A nanobody against an archaeal Pcc1-like subunit

The target is a Pcc1-like subunit of the archaeal KEOPS complex, an assembly involved in tRNA modification. The site combines the edge of a β-strand with the helical surface beside it.

Target sequence: MLTPKKSEPVSLVLRVKHAKAEALAAAMITEANVTRDGEIVTISENSETFVDMRARWNSVLRGISAADEALNSIQQ

Starting nanobody (VHH): EVQLVESGGGVVQPGGSLRLSCAASGFTFSILASYWYRQAAGIERELIASIIDGESPRYVDSVKGRFTISRDNSENTMYLQMNSLRAEDTGLYYCASFILRRSGRVFIADLYWGQGTLVTVSS

Folding the sequences together gives this model.
Amino acid sequence: MLTPKKSEPVSLVLRVKHAKAEALAAAMITEANVTRDGEIVTISENSETFVDMRARWNSVLRGISAADEALNSIQQ
Amino acid sequence: EVQLVESGGGVVQPGGSLRLSCAASGFTFSILASYWYRQAAGIERELIASIIDGESPRYVDSVKGRFTISRDNSENTMYLQMNSLRAEDTGLYYCASFILRRSGRVFIADLYWGQGTLVTVSS
């Protein structure tokens, strides 16, 4: 039986400065709440527990990696 | 505050090997994900390898099978082993990491960058 720490909602905010920020933000729009200011892309998630947050940010991080890889491919 | 420092770049002949290091200093926070980028002259910086905490590394096709990324969390150091180097691998290599910080009930992760280490593959 798991007895997880009683938790309050937590937020994760990822900030990344990227030369192709507009394209990165567009690629990530389906993964999370995404905003862009110039070259800075901000991606945010909310979760009810820390355990759920861990899974969500790994998913977001995979999305960022995939989007960046795809952007590199386009430049060929 | 937080610094990432690359090392291990140099001049090598085609077919040779280099091992790059990326050491994080000045922090006690968790590293969520780490990346290697490279930038050749006249080309925008490109992602070549990534490792998300708890997951297997990923590579772009051009380096897959030749490059290996790894992390030593006890020393907050990431490595890139580069084998079978080619002239087109020449460039400035950067490491980057999402480093987690906490502000109250908000976890904030910024992407930090090193200043780069030069790799030249030339005969």

At the outset, the binder's CDR3 pairs with the backbone of target Ser11, Val13 and Arg15, while CDR1, CDR2 and the framework cover the target helix from Arg54 to Asn72. Numbering is sequential along each chain and follows no antibody scheme. All structures and outcomes here are computed predictions, not measurements. Each variant is made from and compared with the parent sequence, the best design up to that point.

Glu55Gln in CDR2 is predicted to be harmless. Glutamate forms a salt bridge with target Arg62 and a hydrogen bond with target Asn58. Glutamine instead hydrogen-bonds to Arg62, apparently an adequate substitute. The parent sequence stays.

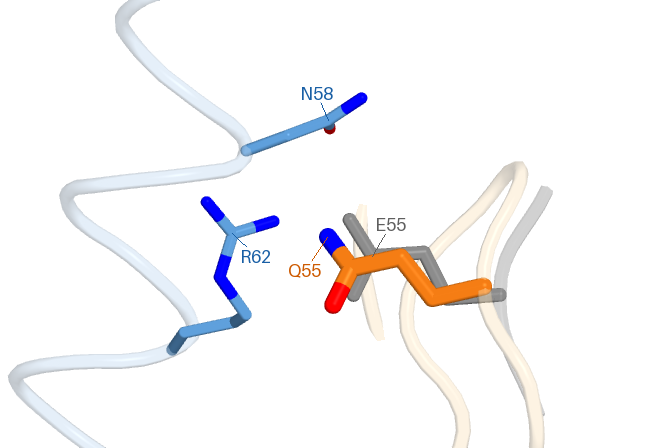
Glu55Gln, with the old side chain in gray, the new one in orange, and target Asn58 and Arg62 in blue. Throughout, dashed lines are the polar contacts of just the one model drawn; a bond that most other predictions lack is treated as absent in the text.

Arg58Tyr/Ile108Tyr ranks level with the parent sequence and is not kept. In CDR2, Tyr58 gains a hydrogen bond to target Glu69 where arginine has no lasting contact. In CDR3, Tyr108 rests against target Val13, which isoleucine only grazes. Added contacts do not necessarily make a better design.

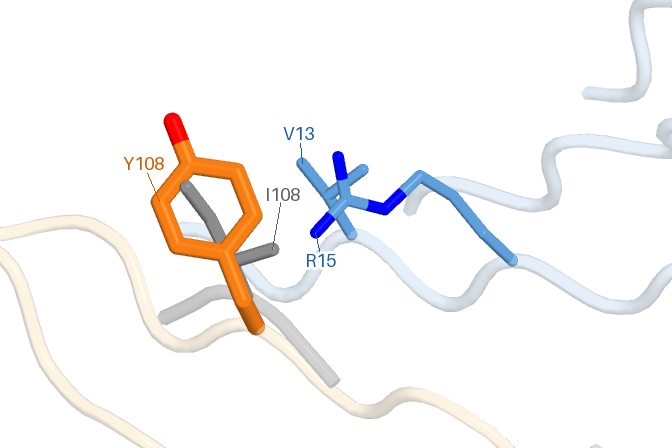
Ile108Tyr beside target Val13 and Arg15.

Tyr35His in CDR1 is predicted to be tolerated, without gain, and is set aside. Tyrosine skims target Leu61 and Ser65, and histidine only Ser65, so little seems to be at stake.

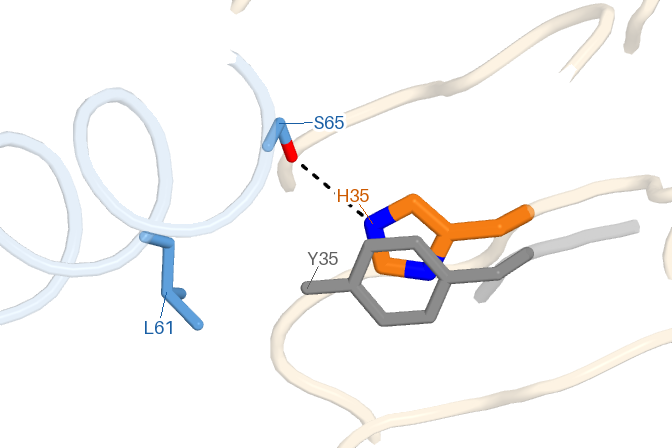
Tyr35His near target Leu61 and Ser65.

With Val106His/Ile108Asp, the modelled interface improves greatly. His106 replaces valine's nonpolar contact with a hydrogen bond to target Ser11, and Asp108 forms a salt bridge with target Arg15, which isoleucine hardly reaches. Polar partners plausibly suit the hydroxyl and positive charge on this face of the strand, although the credit belongs to the pair. Both mutations enter the parent sequence.

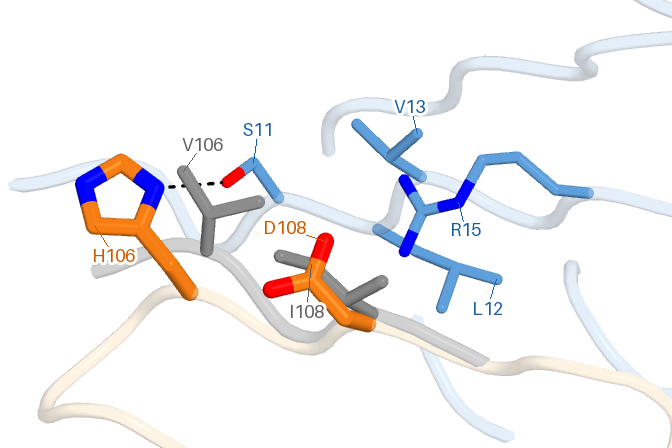
Val106His/Ile108Asp along target Ser11, Leu12, Val13 and Arg15.

Phe107Pro/Leu111Gln ranks worse and is dropped. Binder Phe107 lies among target Val10, Leu12, Phe50 and Trp57. Proline loses the Val10 and Phe50 contacts and, lacking an amide hydrogen, the backbone bond to target Ser11. Gln111 gains hydrogen bonds to the backbone of target Arg15 and Lys17, so proline is the more obvious suspect, but neither mutation is isolated.

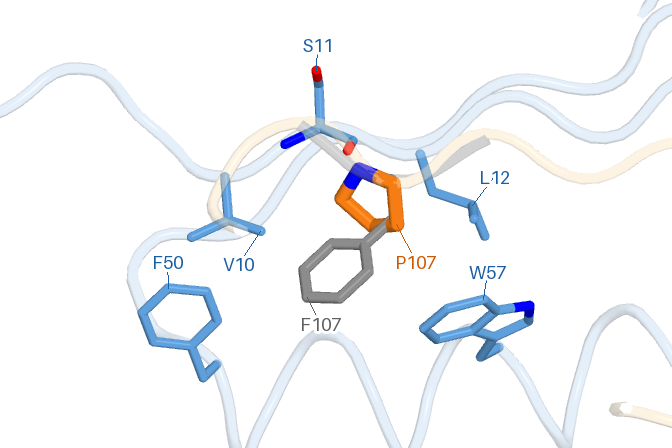
Phe107Pro among target Val10, Ser11, Leu12, Phe50 and Trp57.

Ile52Thr/Asp108Phe is predicted to be harmless and is not adopted. The smaller Thr52 keeps contact with target Leu61 but lets go of target Asn58 and Arg62, while Phe108 gives up the salt bridge to target Arg15. That bridge therefore seems dispensable, at least in this combination, which hints that His106 matters in the earlier gain.

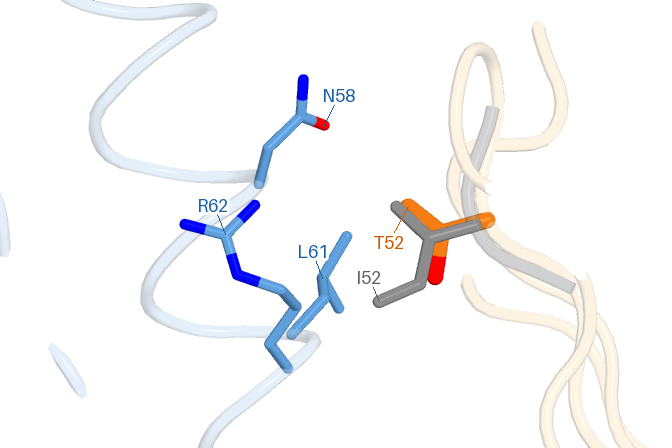
Ile52Thr facing target Asn58, Leu61 and Arg62.

Asp53Glu/Arg105Lys is predicted to be severely damaging, although both charges are conserved. The longer Glu53 loses aspartate's salt bridge to target Arg54. Lys105 forms a salt bridge with target Glu8, but lacks arginine's hydrogen bonds to the backbone of target Glu8 and Glu48 and its contact with target Val10. Either change in geometry could be responsible, and both are discarded.

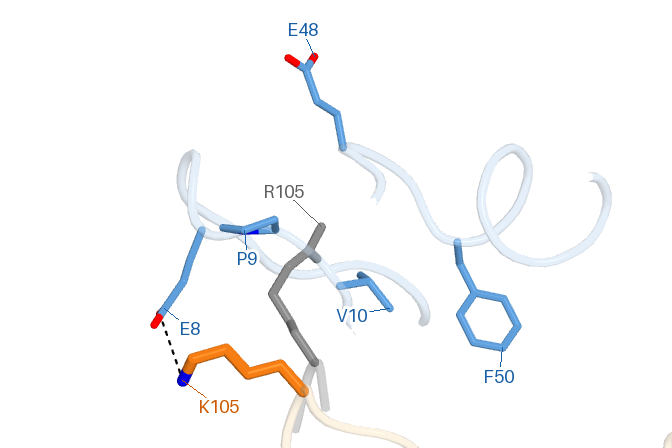
Arg105Lys near target Glu8, Val10, Glu48 and Phe50.

With Leu100Trp/Leu111Gln, the modelled interface deteriorates, so the parent sequence stands. Tryptophan meets target Trp57 as leucine does, and binder position 111 only brushes the target strand before and after. The contacts do not explain the loss.

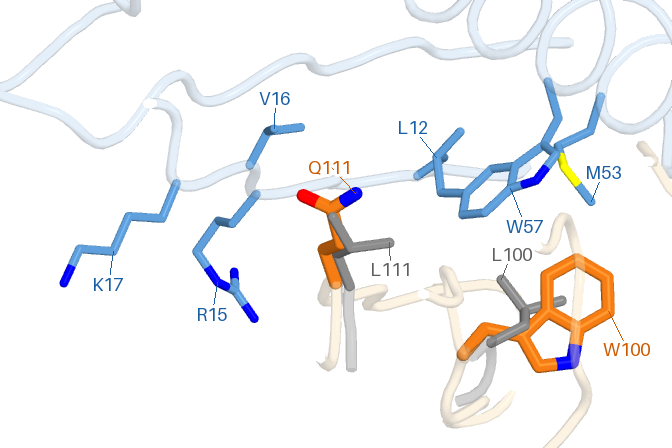
Leu100Trp/Leu111Gln with target Arg15, Val16, Lys17 and Trp57.

Phe98Tyr is predicted to be harmful and is rejected. Either ring sits against target Leu14, Val16 and Leu61, though the variant loses the contact between binder Ala33 and target Leu61. A likely cost is placing a hydroxyl among hydrocarbon side chains that cannot hydrogen-bond to it.

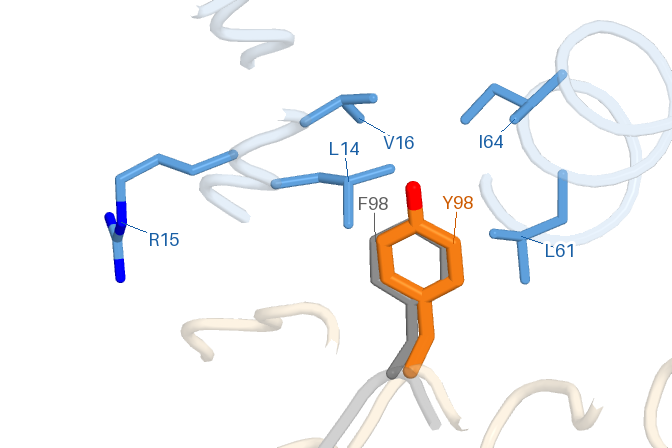
Phe98Tyr against target Leu14, Val16, Leu61 and Ile64.

Phe29Ser in CDR1 ranks better and is carried forward. Neither side chain keeps a steady contact with the target. Elsewhere, binder Tyr37 and Leu47 settle against target Asp68 and Ser65, while salt bridges to target Lys20 and Arg54 disappear. These mixed shifts offer no clear explanation, and the effect may be indirect, through the shape of the loop.

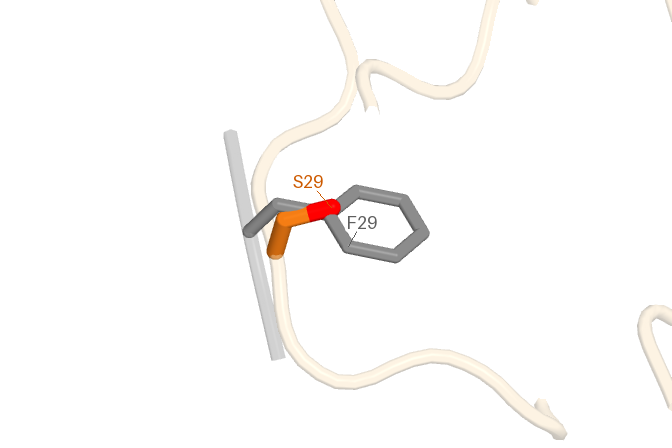
Phe29Ser, with no target residue close enough to be drawn.

Leu32Trp/His106Leu ranks far worse and is discarded. Trp32 keeps leucine's contacts with target Trp57 and Leu61 and also reaches target Leu12 and Asn58, but its neighbour Ala33 loses touch with Leu61. Leu106 cannot make histidine's hydrogen bond to target Ser11. Crowding in CDR1, the missing bond, or both may account for the fall.

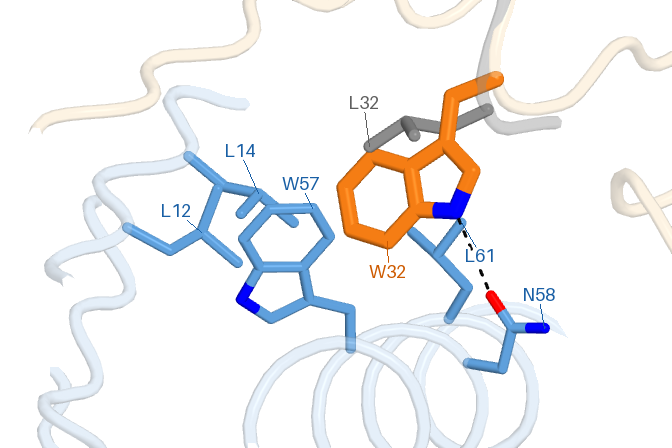
Leu32Trp among target Leu12, Trp57, Asn58 and Leu61.

Glu55Tyr/Leu111Glu is predicted to be damaging and is not kept. Tyr55 still lies against target Asn58 and Arg62, but without glutamate's hydrogen bond and salt bridge. Glu111 loses leucine's backbone bond to target Arg15 and its close fit with target Val16. A charge may be poorly suited beside that valine, although the two effects cannot be separated.

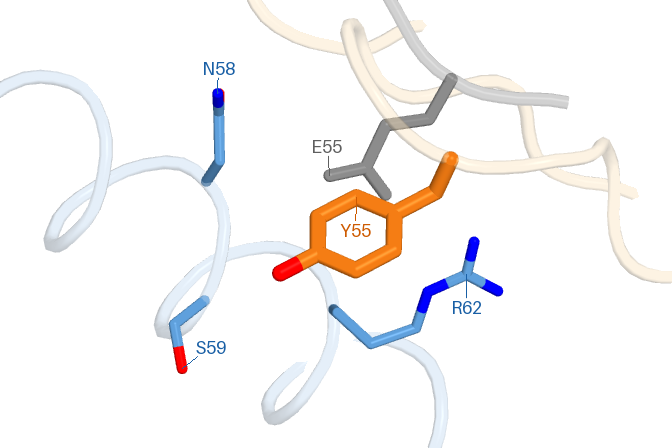
Glu55Tyr beside target Asn58, Ser59 and Arg62.

Phe98Tyr, now made in the parent sequence carrying Ser29, again ranks worse and is rejected. Tyrosine retains target Leu14, Val16 and Leu61 but loses target Ile64. The repeated result supports the inference that this patch prefers a wholly nonpolar ring.

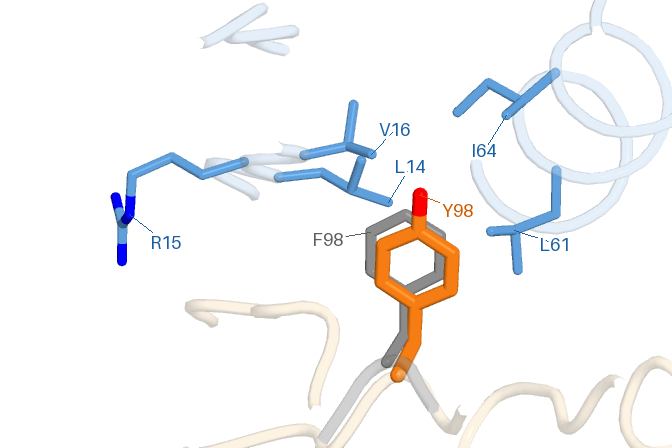
Phe98Tyr with target Leu14, Val16, Leu61 and Ile64.

Arg105Lys alone is predicted to be tolerated, and arginine stays. Here lysine preserves the contacts with target Glu8, Val10 and Ser11, though not the bond to the target Glu48 backbone. This casts suspicion on Asp53Glu, or on the combination, in the earlier double variant, with the caution that the parent sequence has since changed.

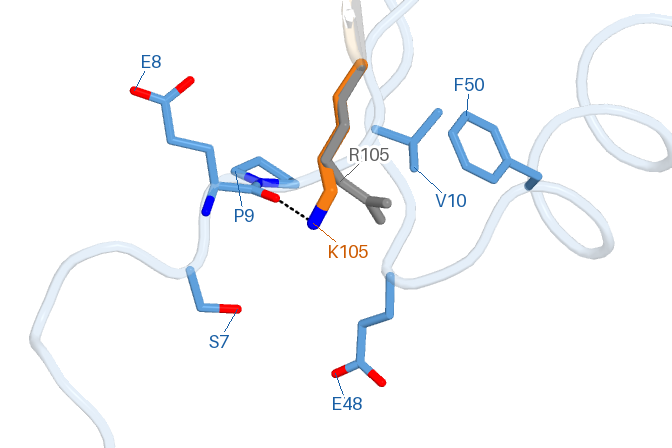
Arg105Lys beside target Glu8, Val10, Glu48 and Phe50.

Leu111Met is predicted to be advantageous and joins the parent sequence. Methionine keeps the backbone bond to target Arg15 and the contact with target Val16, and extends to target Lys17. Its flexible, unbranched side chain probably follows the end of the strand more closely while remaining nonpolar.

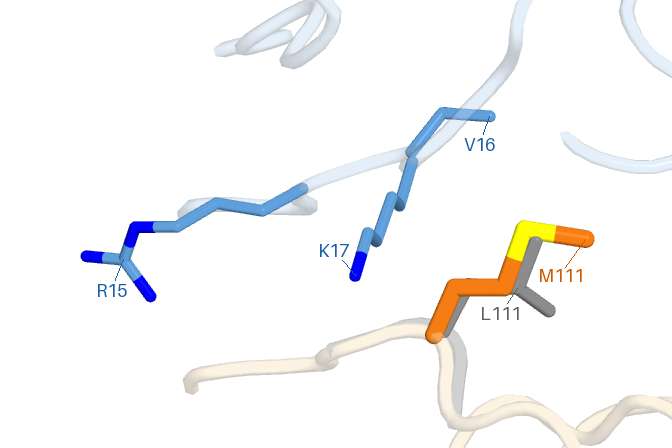
Leu111Met along target Arg15, Val16 and Lys17.

With His106Val/Asp108Ile, which restores the starting residues at both positions, the modelled interface deteriorates sharply. The hydrogen bond to target Ser11 and the salt bridge from position 108 to target Arg15 vanish, and binder Arg105 loses its hold on target Val10 and Glu48. The result mirrors the earlier gain, and the polar pair is retained.

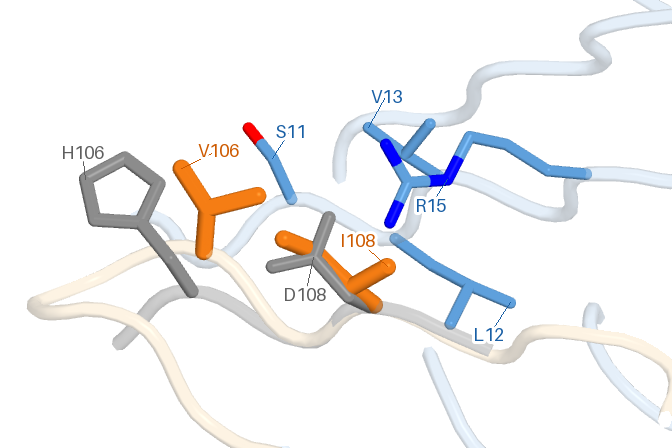
His106Val/Asp108Ile opposite target Ser11, Leu12, Val13 and Arg15.

Arg105Met/Ala109Tyr is predicted to be very harmful and is dropped. Methionine's side chain cannot donate arginine's hydrogen bonds to the backbone of target Glu8 and Glu48. Tyr109 keeps the strand pairing and reaches target Leu12, but binder Phe107 loses that same residue and binder Leu100 loses target Trp57. The large ring may displace its neighbours, though its share of the damage is unknown.

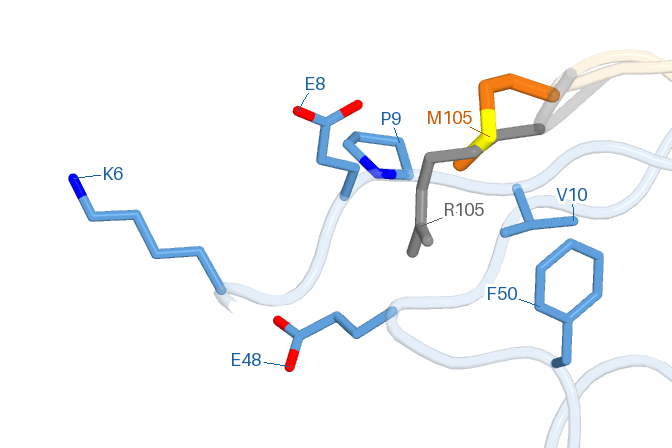
Arg105Met near target Glu8, Val10, Glu48 and Phe50.

Leu100Ile leaves the modelled interface about as good as before, and leucine stays. Both isomers touch target Trp57, suggesting that branching matters little at this size.

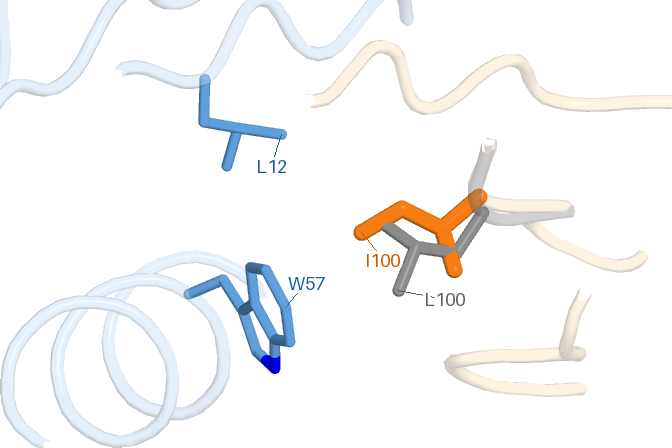
Leu100Ile next to target Leu12 and Trp57.

Leu100Tyr ranks worse and is not adopted. Tyrosine loses the contact with target Trp57 and finds no stable alternative. Together with the isoleucine and tryptophan variants, this suggests that a medium aliphatic side chain fits better than an aromatic one.

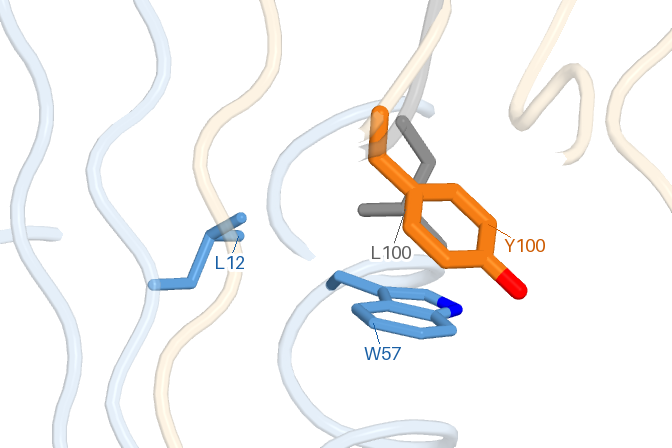
Leu100Tyr next to target Leu12 and Trp57.

The best design overall is Phe29Ser/Val106His/Ile108Asp/Leu111Met. It ranks far better than the starting nanobody, and its interface is predicted with confidence.

Final sequence: EVQLVESGGGVVQPGGSLRLSCAASGFTSSILASYWYRQAAGIERELIASIIDGESPRYVDSVKGRFTISRDNSENTMYLQMNSLRAEDTGLYYCASFILRRSGRHFDADMYWGQGTLVTVSS

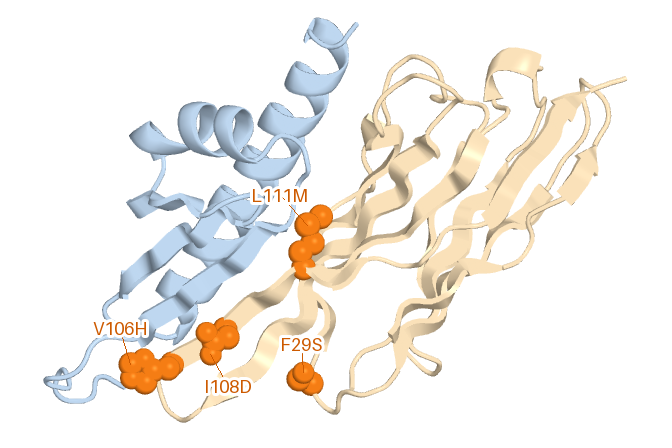
The whole final complex, with the target in pale blue, the binder in pale orange and the side chains that differ from the start as orange spheres.

Against this target, the predictions favor a CDR3 that pairs with the exposed strand through the backbone of binder positions 105, 107, 109 and 111. They favor polar side chains opposite target Ser11 and Arg15: His106 and Asp108 together give the largest gain, although the Asp108 salt bridge appears replaceable. At one end of the binder strand, position 105 suits arginine or lysine, which can donate hydrogen bonds to the target backbone. At the other, position 111 does best with methionine.

Between the target's strand and helix, the predictions favor nonpolar binder residues of matched size: phenylalanine at 98 and 107, leucine or isoleucine at 100, and the original Leu32 and Ala109. Glutamate or glutamine serves at binder position 55, opposite target Arg62, and serine is preferred to phenylalanine at 29, outside the contact surface. The predictions disfavor tyrosine at 98 or 100. On the less certain evidence of paired mutations, they also argue against proline at 107, bulky aromatics at 32 or 109, tryptophan at 100, nonpolar residues at 105 or 106, glutamine or glutamate at 111, and glutamate at 53.